# Substitutions in a minibinder against a putative thymidylate kinase

The target was the putative thymidylate kinase of Aeropyrum pernix.

Target sequence: MRIVALEGIDGSGVSTHSRLLHARLAGAGVKSCLWKEPTEGPVGRLIRGFLRSTEGVDSDLMALLFAADRLWGLRLGVVERCGGSPEVLVVDRYKYSSLAYQGVGSGLEWVDAVNRKAPEAEILVYIDVPTEVALRRITARERREVFETPEFLERVKSMYEEVLRLARARGVKVIRVEGVRGGVERGIEDVQGEIAERVFEALGLARA

Starting binder sequence: MTAEEEQVMNPDYNAAFWHELARHPGDPSLRRTGEHNAAVLKRMADRGDEEARDLYHALRRLLAR

Computed backbone of the complex, before any changes:
Amino acid sequence: MRIVALEGIDGSGVSTHSRLLHARLAGAGVKSCLWKEPTEGPVGRLIRGFLRSTEGVDSDLMALLFAADRLWGLRLGVVERCGGSPEVLVVDRYKYSSLAYQGVGSGLEWVDAVNRKAPEAEILVYIDVPTEVALRRITARERREVFETPEFLERVKSMYEEVLRLARARGVKVIRVEGVRGGVERGIEDVQGEIAERVFEALGLARA
Amino acid sequence: MTAEEEQVMNPDYNAAFWHELARHPGDPSLRRTGEHNAAVLKRMADRGDEEARDLYHALRRLLAR
């Protein structure tokens, strides 16, 4: 099973591009499964329960629960839910999201340590979108003047840069795809076209 | 889903943002973001999304602190 993780800050289009990449792989005859965390497994249900009850405000606790759910998914859940082991698992946010988001409150080194038993992705697709662009997408219904660039989103984006360095040092194939080029936002099809092309190449697959 | 709906349903974001909001309940920027997120969750809940409804009530409790 080959793991392709898609990552980025909120507003970068991770879920959209994960779904589209899975569809392209499936359309090319690859046994692909789209995977999302938290899982629908017992640990995933517990995570959702903590978030619904405000008990999920402790970053250390949540980092541990995400790590546990991730191991359940990879060792038991994927085979059960994907109808066997897929050739490619397309992961809509993987351990790198935990490192980036939980690293802000819990520290990168510790979050990385609790996730050490989770395998590295073969390919990490990072969708790189400036925070001001991401903010505009996530506040589209509100007046622009009400929002300044939130410090929290900037901290997550900065943490992602550290996470990418760690991943590269571990032999992960990091594919950075810009959401904005020459000051102009790229359309979904343009961005997905680059993602699919570079992922197919990295997997050694025929062109889609 | 829209980008704002995707964000408020992202568990990684929620776990991390709620931690920051709880630690800094008087921060105007965090509170404005929290109110925006609550409005998105409420619209989703009004359409029948049960998970969004539960998240909405949890976030309202945090904002009331």

No binding measurements were used here; every structure and outcome was predicted.

## His36 to Asp and Arg61 to Tyr

In the starting binder, His36 hydrogen-bonded to the backbone of target Ile138 and lay against Thr139, while binder Arg61 hydrogen-bonded to the backbone of target Arg52. Changing them to Asp and Tyr, respectively, appeared to impair predicted binding. The mutant could not be placed reliably on the target, and the starting design was retained. Loss of either backbone bond may have contributed.

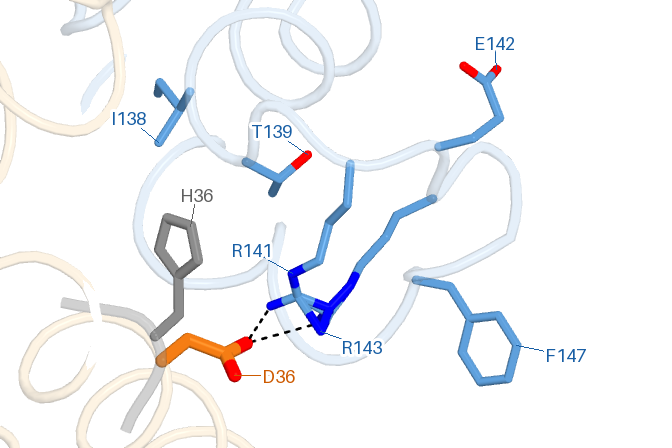
His36 to Asp near target Ile138, Thr139 and Phe147, with the old side chain gray, the new one orange and target residues blue. Only one of the repeated predictions is pictured each time, with dashes for its possible hydrogen bonds; the discussion ignores those that don't recur across predictions.

## Trp18 to Phe

Trp18, in binder helix 2, rested against target Leu51. With Phe in its place, interaction with the target was predicted to be favoured, and this mutant became the best design so far. Phe18 reached target Val57 as well as Leu51, suggesting that the smaller ring fitted these aliphatic side chains better.

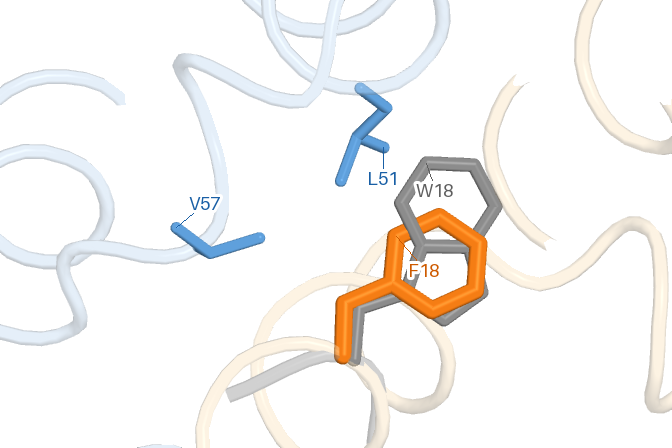
Trp18 to Phe, with target Leu51 and Val57.

## Ala39 to Asp

Ala39, in binder helix 3, had no consistent contact with the target. The computed outcome of substituting Asp was a complex of about the same stability, and the change was not kept. Asp39 formed a salt bridge with target Arg143, but contacts with target Val57 were lost elsewhere, possibly offsetting it.

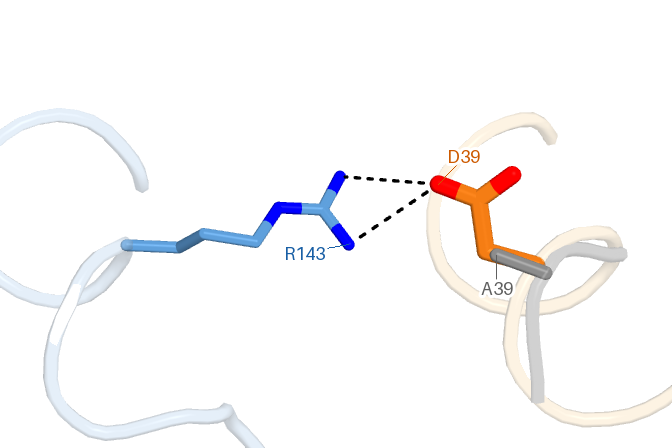
Ala39 to Asp, with target Arg143.

## Ala16 to Phe and Thr33 to Met

Binder Ala16 sat against target Tyr101 and Phe152, whereas Thr33, in binder helix 3, only grazed target Phe147 and Pro150. Applied together, Phe16 and Met33 were predicted to be highly detrimental to binding, and both were discarded. No reliable bound arrangement emerged. Phe16 may have crowded the target's aromatic rings, although its effect could not be separated from that of Met33.

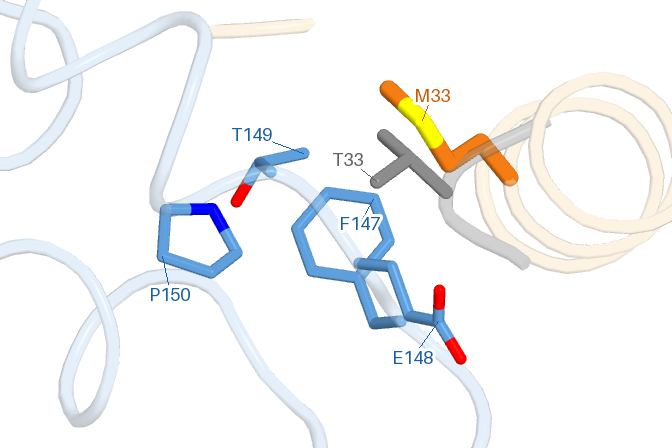
Thr33 to Met, with target Phe147, Glu148, Thr149 and Pro150.

## Phe18 to Ile

Binder Phe18 contacted target Leu51 and Val57. Predicted affinity fell sharply when it became Ile, so Phe was retained. Ile18 touched the same residues, but binder Tyr13 lost target Asp10 and Tyr101, and binder Ala15 lost target Phe66. The β-branched side chain may have seated helix 2 differently from either aromatic residue.

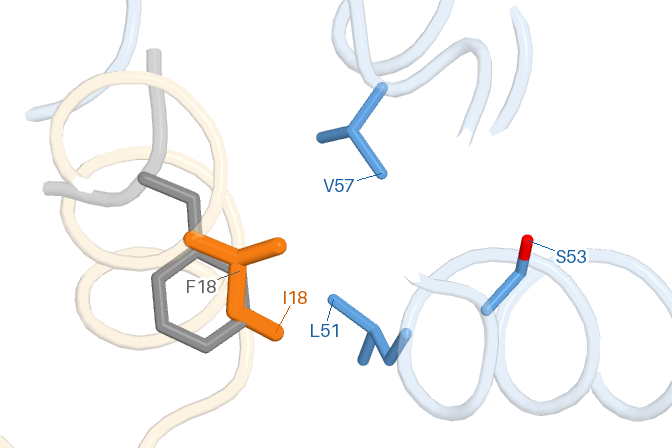
Phe18 to Ile, with target Leu51, Ser53 and Val57.

## Pro11 to Ile and Asp12 to Trp

At the start of helix 2, binder Pro11 touched target Pro38 and Phe66. Binder Asp12 touched target Ser97 and Tyr101, and its backbone hydrogen-bonded to target Gln102. Introducing Ile11 and Trp12 appeared to impair predicted binding severely, and neither was kept.

Ile11 additionally reached target Arg48 and Leu51, while Trp12 bonded to the backbone of target Glu37 and spread across target Phe66, Arg93, Ser97, Ser98 and Tyr101. The broader contact did not explain the result, though the added bulk may have displaced binder Tyr13, which lost target Tyr101.

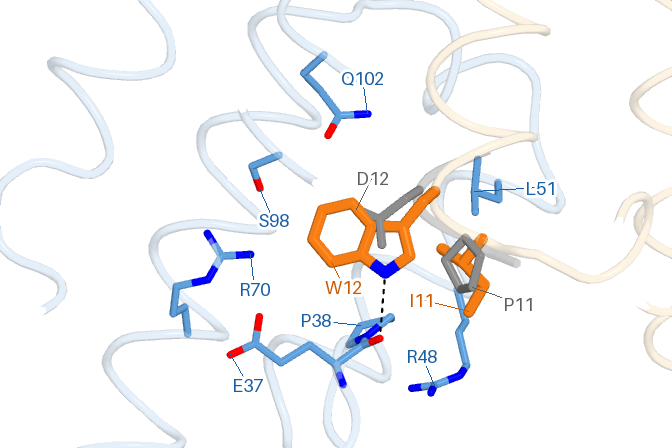
Asp12 to Trp and Pro11 to Ile, with target Glu37, Pro38, Arg48, Leu51 and Ser98.

## Pro11 to Ala and Ser29 to Asp

Binder Pro11 lay against target Pro38 and Phe66, and Ser29, in binder helix 3, brushed target Pro150 and Glu151. With Ala11 and Asp29, the modelled interaction was favoured, and both entered the best design so far. Ala11 preserved the contacts of proline. Asp29 met target Pro150 and hydrogen-bonded to the backbone of Glu151, despite that residue's like charge. Either this bond or a less constrained helix 2 could have accounted for the gain.

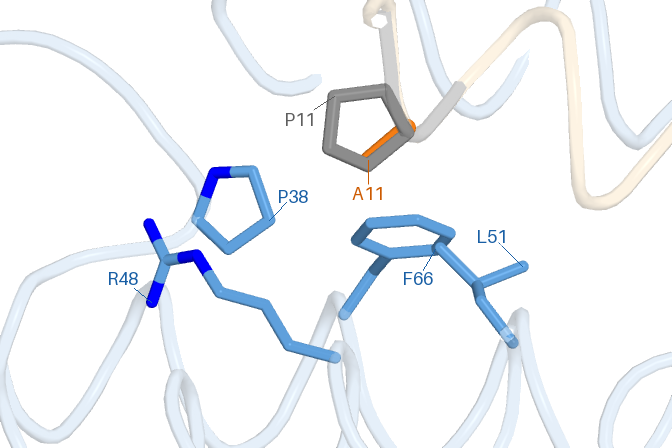
Pro11 to Ala, with target Pro38, Arg48, Leu51 and Phe66.

## Arg61 to His

Arg61, in binder helix 4, hydrogen-bonded to the backbone of target Arg52. Substitution with His left the computed stability of the complex essentially unchanged and was not adopted. His61 touched target Thr54 instead, suggesting that the arginine's bond was dispensable.

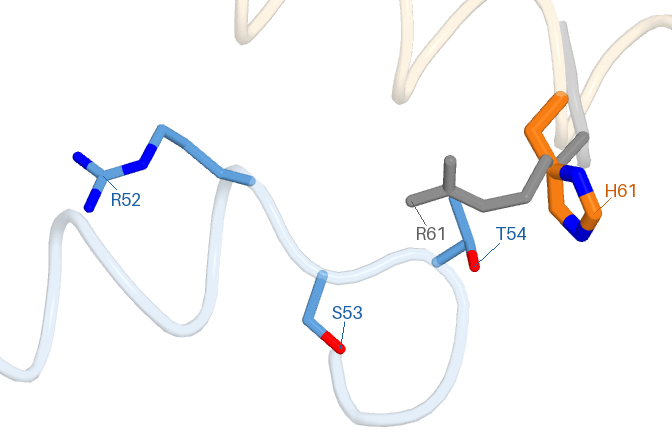
Arg61 to His, with target Arg52, Ser53 and Thr54.

## His19 to Asn

His19, in binder helix 2, lay against target Val57 and Ser59 and hydrogen-bonded to their backbones. In this binder, Asn was predicted to be slightly beneficial for binding, and it was carried forward. Asn19 still touched both residues but kept only the bond to Ser59, and binder Asp12 lost its backbone bond to target Gln102. These contacts did not explain the small gain.

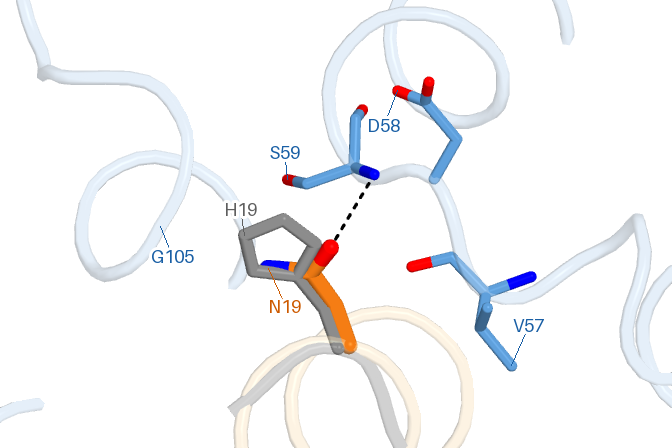
His19 to Asn, with target Val57, Asp58, Ser59 and Gly105.

## Glu20 to Gln

Glu20, in binder helix 2, contacted target Val104 and Phe152 and formed a salt bridge with target Arg155. Predicted affinity for the Gln mutant stayed about the same, so Glu remained. Gln20 kept the packing and hydrogen-bonded to Arg155, implying that a neutral polar partner could serve as well as a charged one.

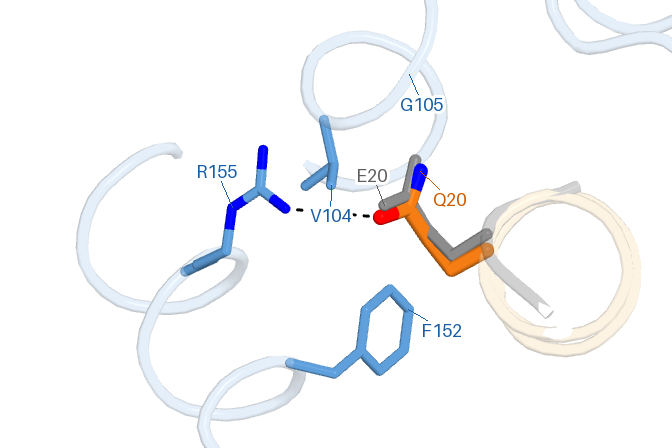
Glu20 to Gln, with target Val104, Gly105, Phe152 and Arg155.

## Ala11 to Val and Ala15 to Asp

Binder Ala11 touched target Pro38 and Phe66, and binder Ala15, a helical turn away, touched target Met62 and Phe66. Substituting Val11 and Asp15 appeared to impair modelled binding greatly, and the pair was rejected. The mutant had no dependable position on the target. Burying a carboxylate against nonpolar side chains was a plausible cause, but branching at position 11 may also have mattered.

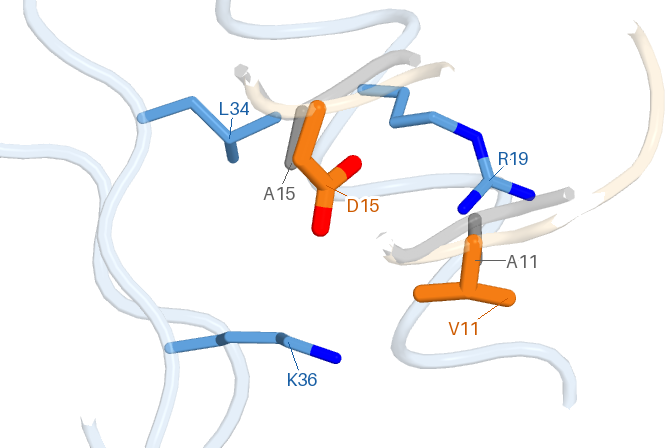
Ala15 to Asp and Ala11 to Val, with the old binder laid onto the new pose beside target Arg19, Leu34 and Lys36.

## Asn14 to His

Asn14, in binder helix 2, rested on target Leu51. In the His mutant, interaction with the target was predicted to be disfavoured, and Asn was retained. His14 still touched Leu51, but binder Ala3 and His36 lost contact with target Arg137 and Thr139, respectively, as other contacts formed. The larger side chain may have shifted the binder.

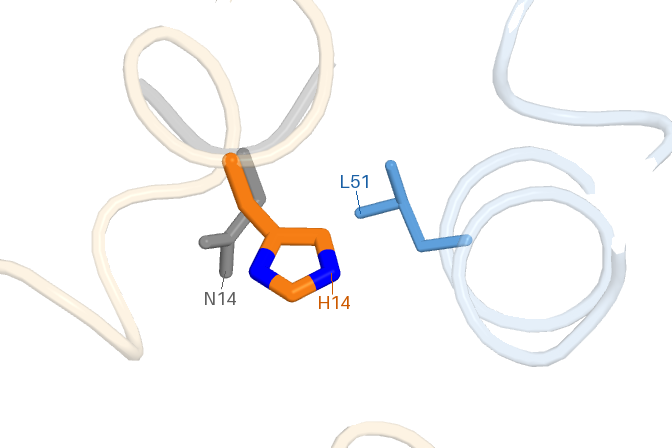
Asn14 to His, with target Leu51.

## Phe17 to Met and Arg61 to Asn

In the best design so far, binder Phe17 lay against target Phe152, and binder Arg61 now touched target Thr54. The predicted outcome of introducing Met17 and Asn61 was a complex of similar stability, and neither was kept. Each new residue retained its predecessor's partner, so methionine probably supplied a nonpolar surface comparable to the ring's.

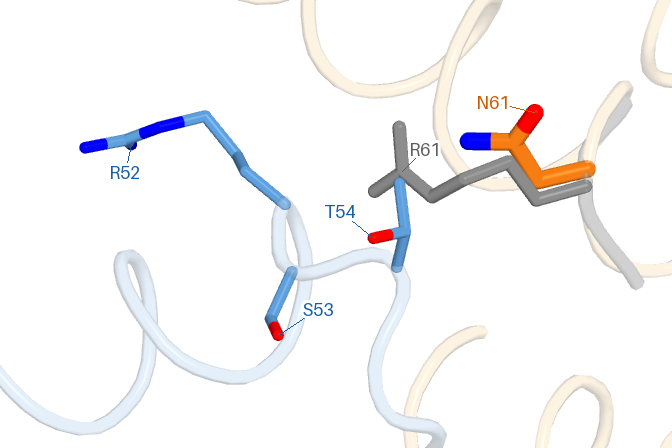
Arg61 to Asn, with target Arg52, Ser53 and Thr54.

## Ala39 to Gln

Binder Ala39 made only marginal contact with target Arg143. Applied here, Gln was predicted to be neutral for binding and was not adopted. Gln39 hydrogen-bonded to Arg143, but binder His36 lost its hold on target Ile138 and Thr139. As with Asp39, a new polar interaction seemed to come at the expense of existing contacts.

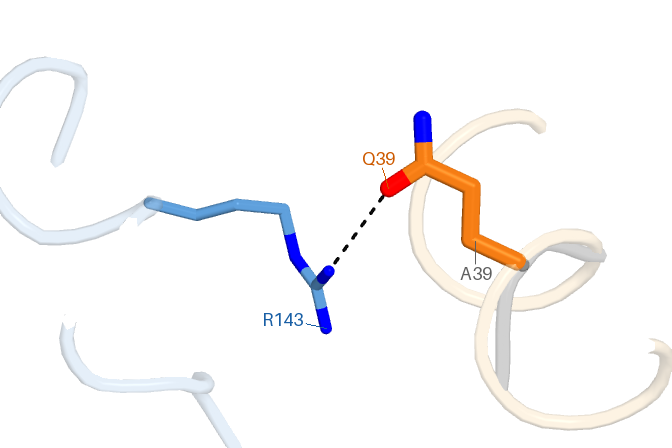
Ala39 to Gln, with target Arg143.

## Asn14 to Trp

Binder Asn14, which contacted target Leu51, was next changed to Trp. Predicted affinity dropped steeply, and the mutant was discarded. Despite its size, Trp14 scarcely reached Leu51, and binder His36 lost its bond to the backbone of target Ile138. Together with the His14 mutant, this suggested that increasing bulk here progressively disturbed the fit.

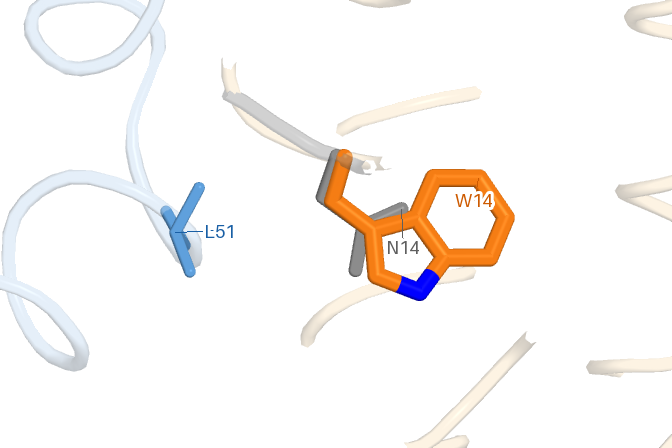
Asn14 to Trp, with target Leu51.

## Asn19 to Ser and Ala39 to Gln

Binder Asn19 touched target Val57 and Ser59, bonding to the latter's backbone, while binder Ala39 grazed target Arg143. With Ser19 and Gln39, the interaction was expected to be largely unaffected, and neither was carried forward. Ser19 bonded to the backbones of Val57 and Ser59, and Gln39 only skimmed target Glu142 and Arg144. Position 19 apparently accepted hydrogen-bonding side chains of different sizes.

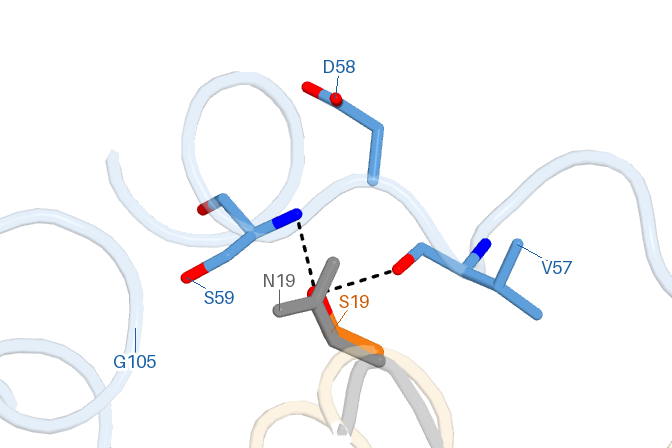
Asn19 to Ser, with target Val57, Asp58, Ser59 and Gly105.

## Ala16 to Gly and Asn19 to His

Binder Ala16 contacted target Tyr101 and Phe152, and binder Asn19 contacted target Val57 and Ser59. The computed outcome of introducing Gly16 and restoring His19 was a more stable complex, and this mutant became the best design so far.

Gly16 hardly touched the aromatic rings, His19 bonded to the backbones of Val57 and Ser59 and reached target Gly105, and binder Ala15 gained contact with target Gln102. Only Gly16 distinguished this design from the earlier Ala11 and Asp29 mutant, which ranked lower, so the gain over that mutant could be assigned to glycine. Removing the methyl group may have let helix 2 settle closer to the target.

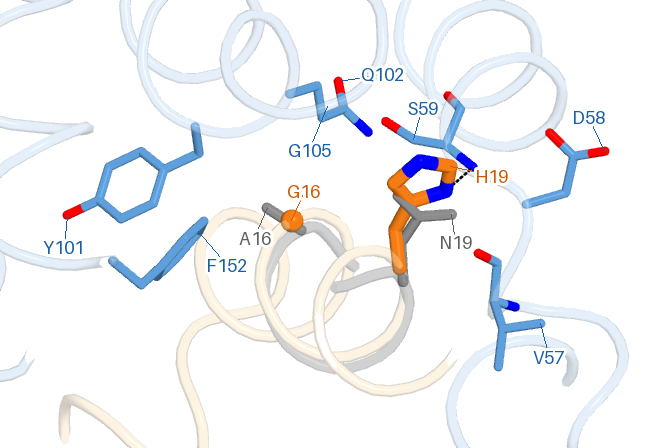
Asn19 to His and Ala16 to Gly, with target Val57, Ser59, Tyr101, Gln102, Gly105 and Phe152.

## The combination of Pro11 to Ala, Ala16 to Gly, Trp18 to Phe and Ser29 to Asp

The last mutant was the best overall. It carried these four substitutions, had a confidently modelled interface and was predicted to bind far better than the starting design.

Final binder sequence: MTAEEEQVMNADYNAGFFHELARHPGDPDLRRTGEHNAAVLKRMADRGDEEARDLYHALRRLLAR

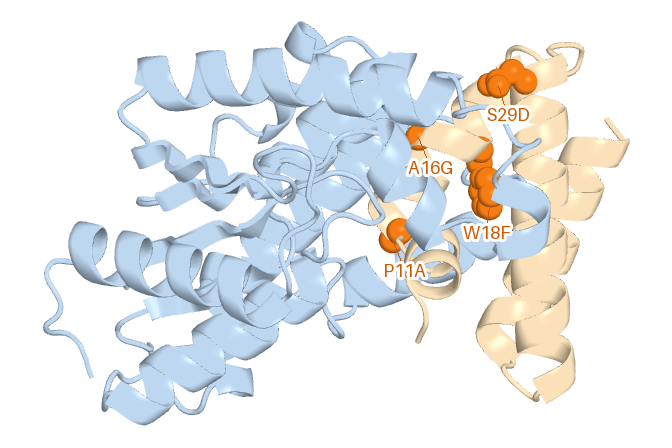
The whole final complex, with the target pale blue, the binder pale orange and the side chains that differ from the start as orange spheres.

## What the predictions favoured

Binder helix 2 carried the centre of the interface, and the predictions favoured small residues along it: Ala11 and Ala15 against target Pro38, Met62 and Phe66, and Gly16 opposite target Tyr101 and Phe152. Beside target Leu51 and Val57, binder position 18 preferred Phe to Trp or Ile. Binder position 17 accepted nonpolar Phe or Met, position 19 accepted His, Asn or Ser as partners for the target backbone, and position 20 accepted Glu or Gln opposite target Arg155.

On the flanks, binder Asp29 and His36 bonded to the target backbone, although neither was varied alone. Binder helix 1 lay against target Ile138, and helix 4 against target Arg52. New polar contacts from binder position 39 brought no predicted benefit, and binder Arg61 could be exchanged for His or Asn.

The predictions argued against large rings at binder position 14 and Ile at 18. With less certainty, because these came in pairs, they also argued against added bulk at 11, 12 and 16 and a charge at 15. Overall, they favoured a close, uncrowded fit of helix 2 over additional contacts.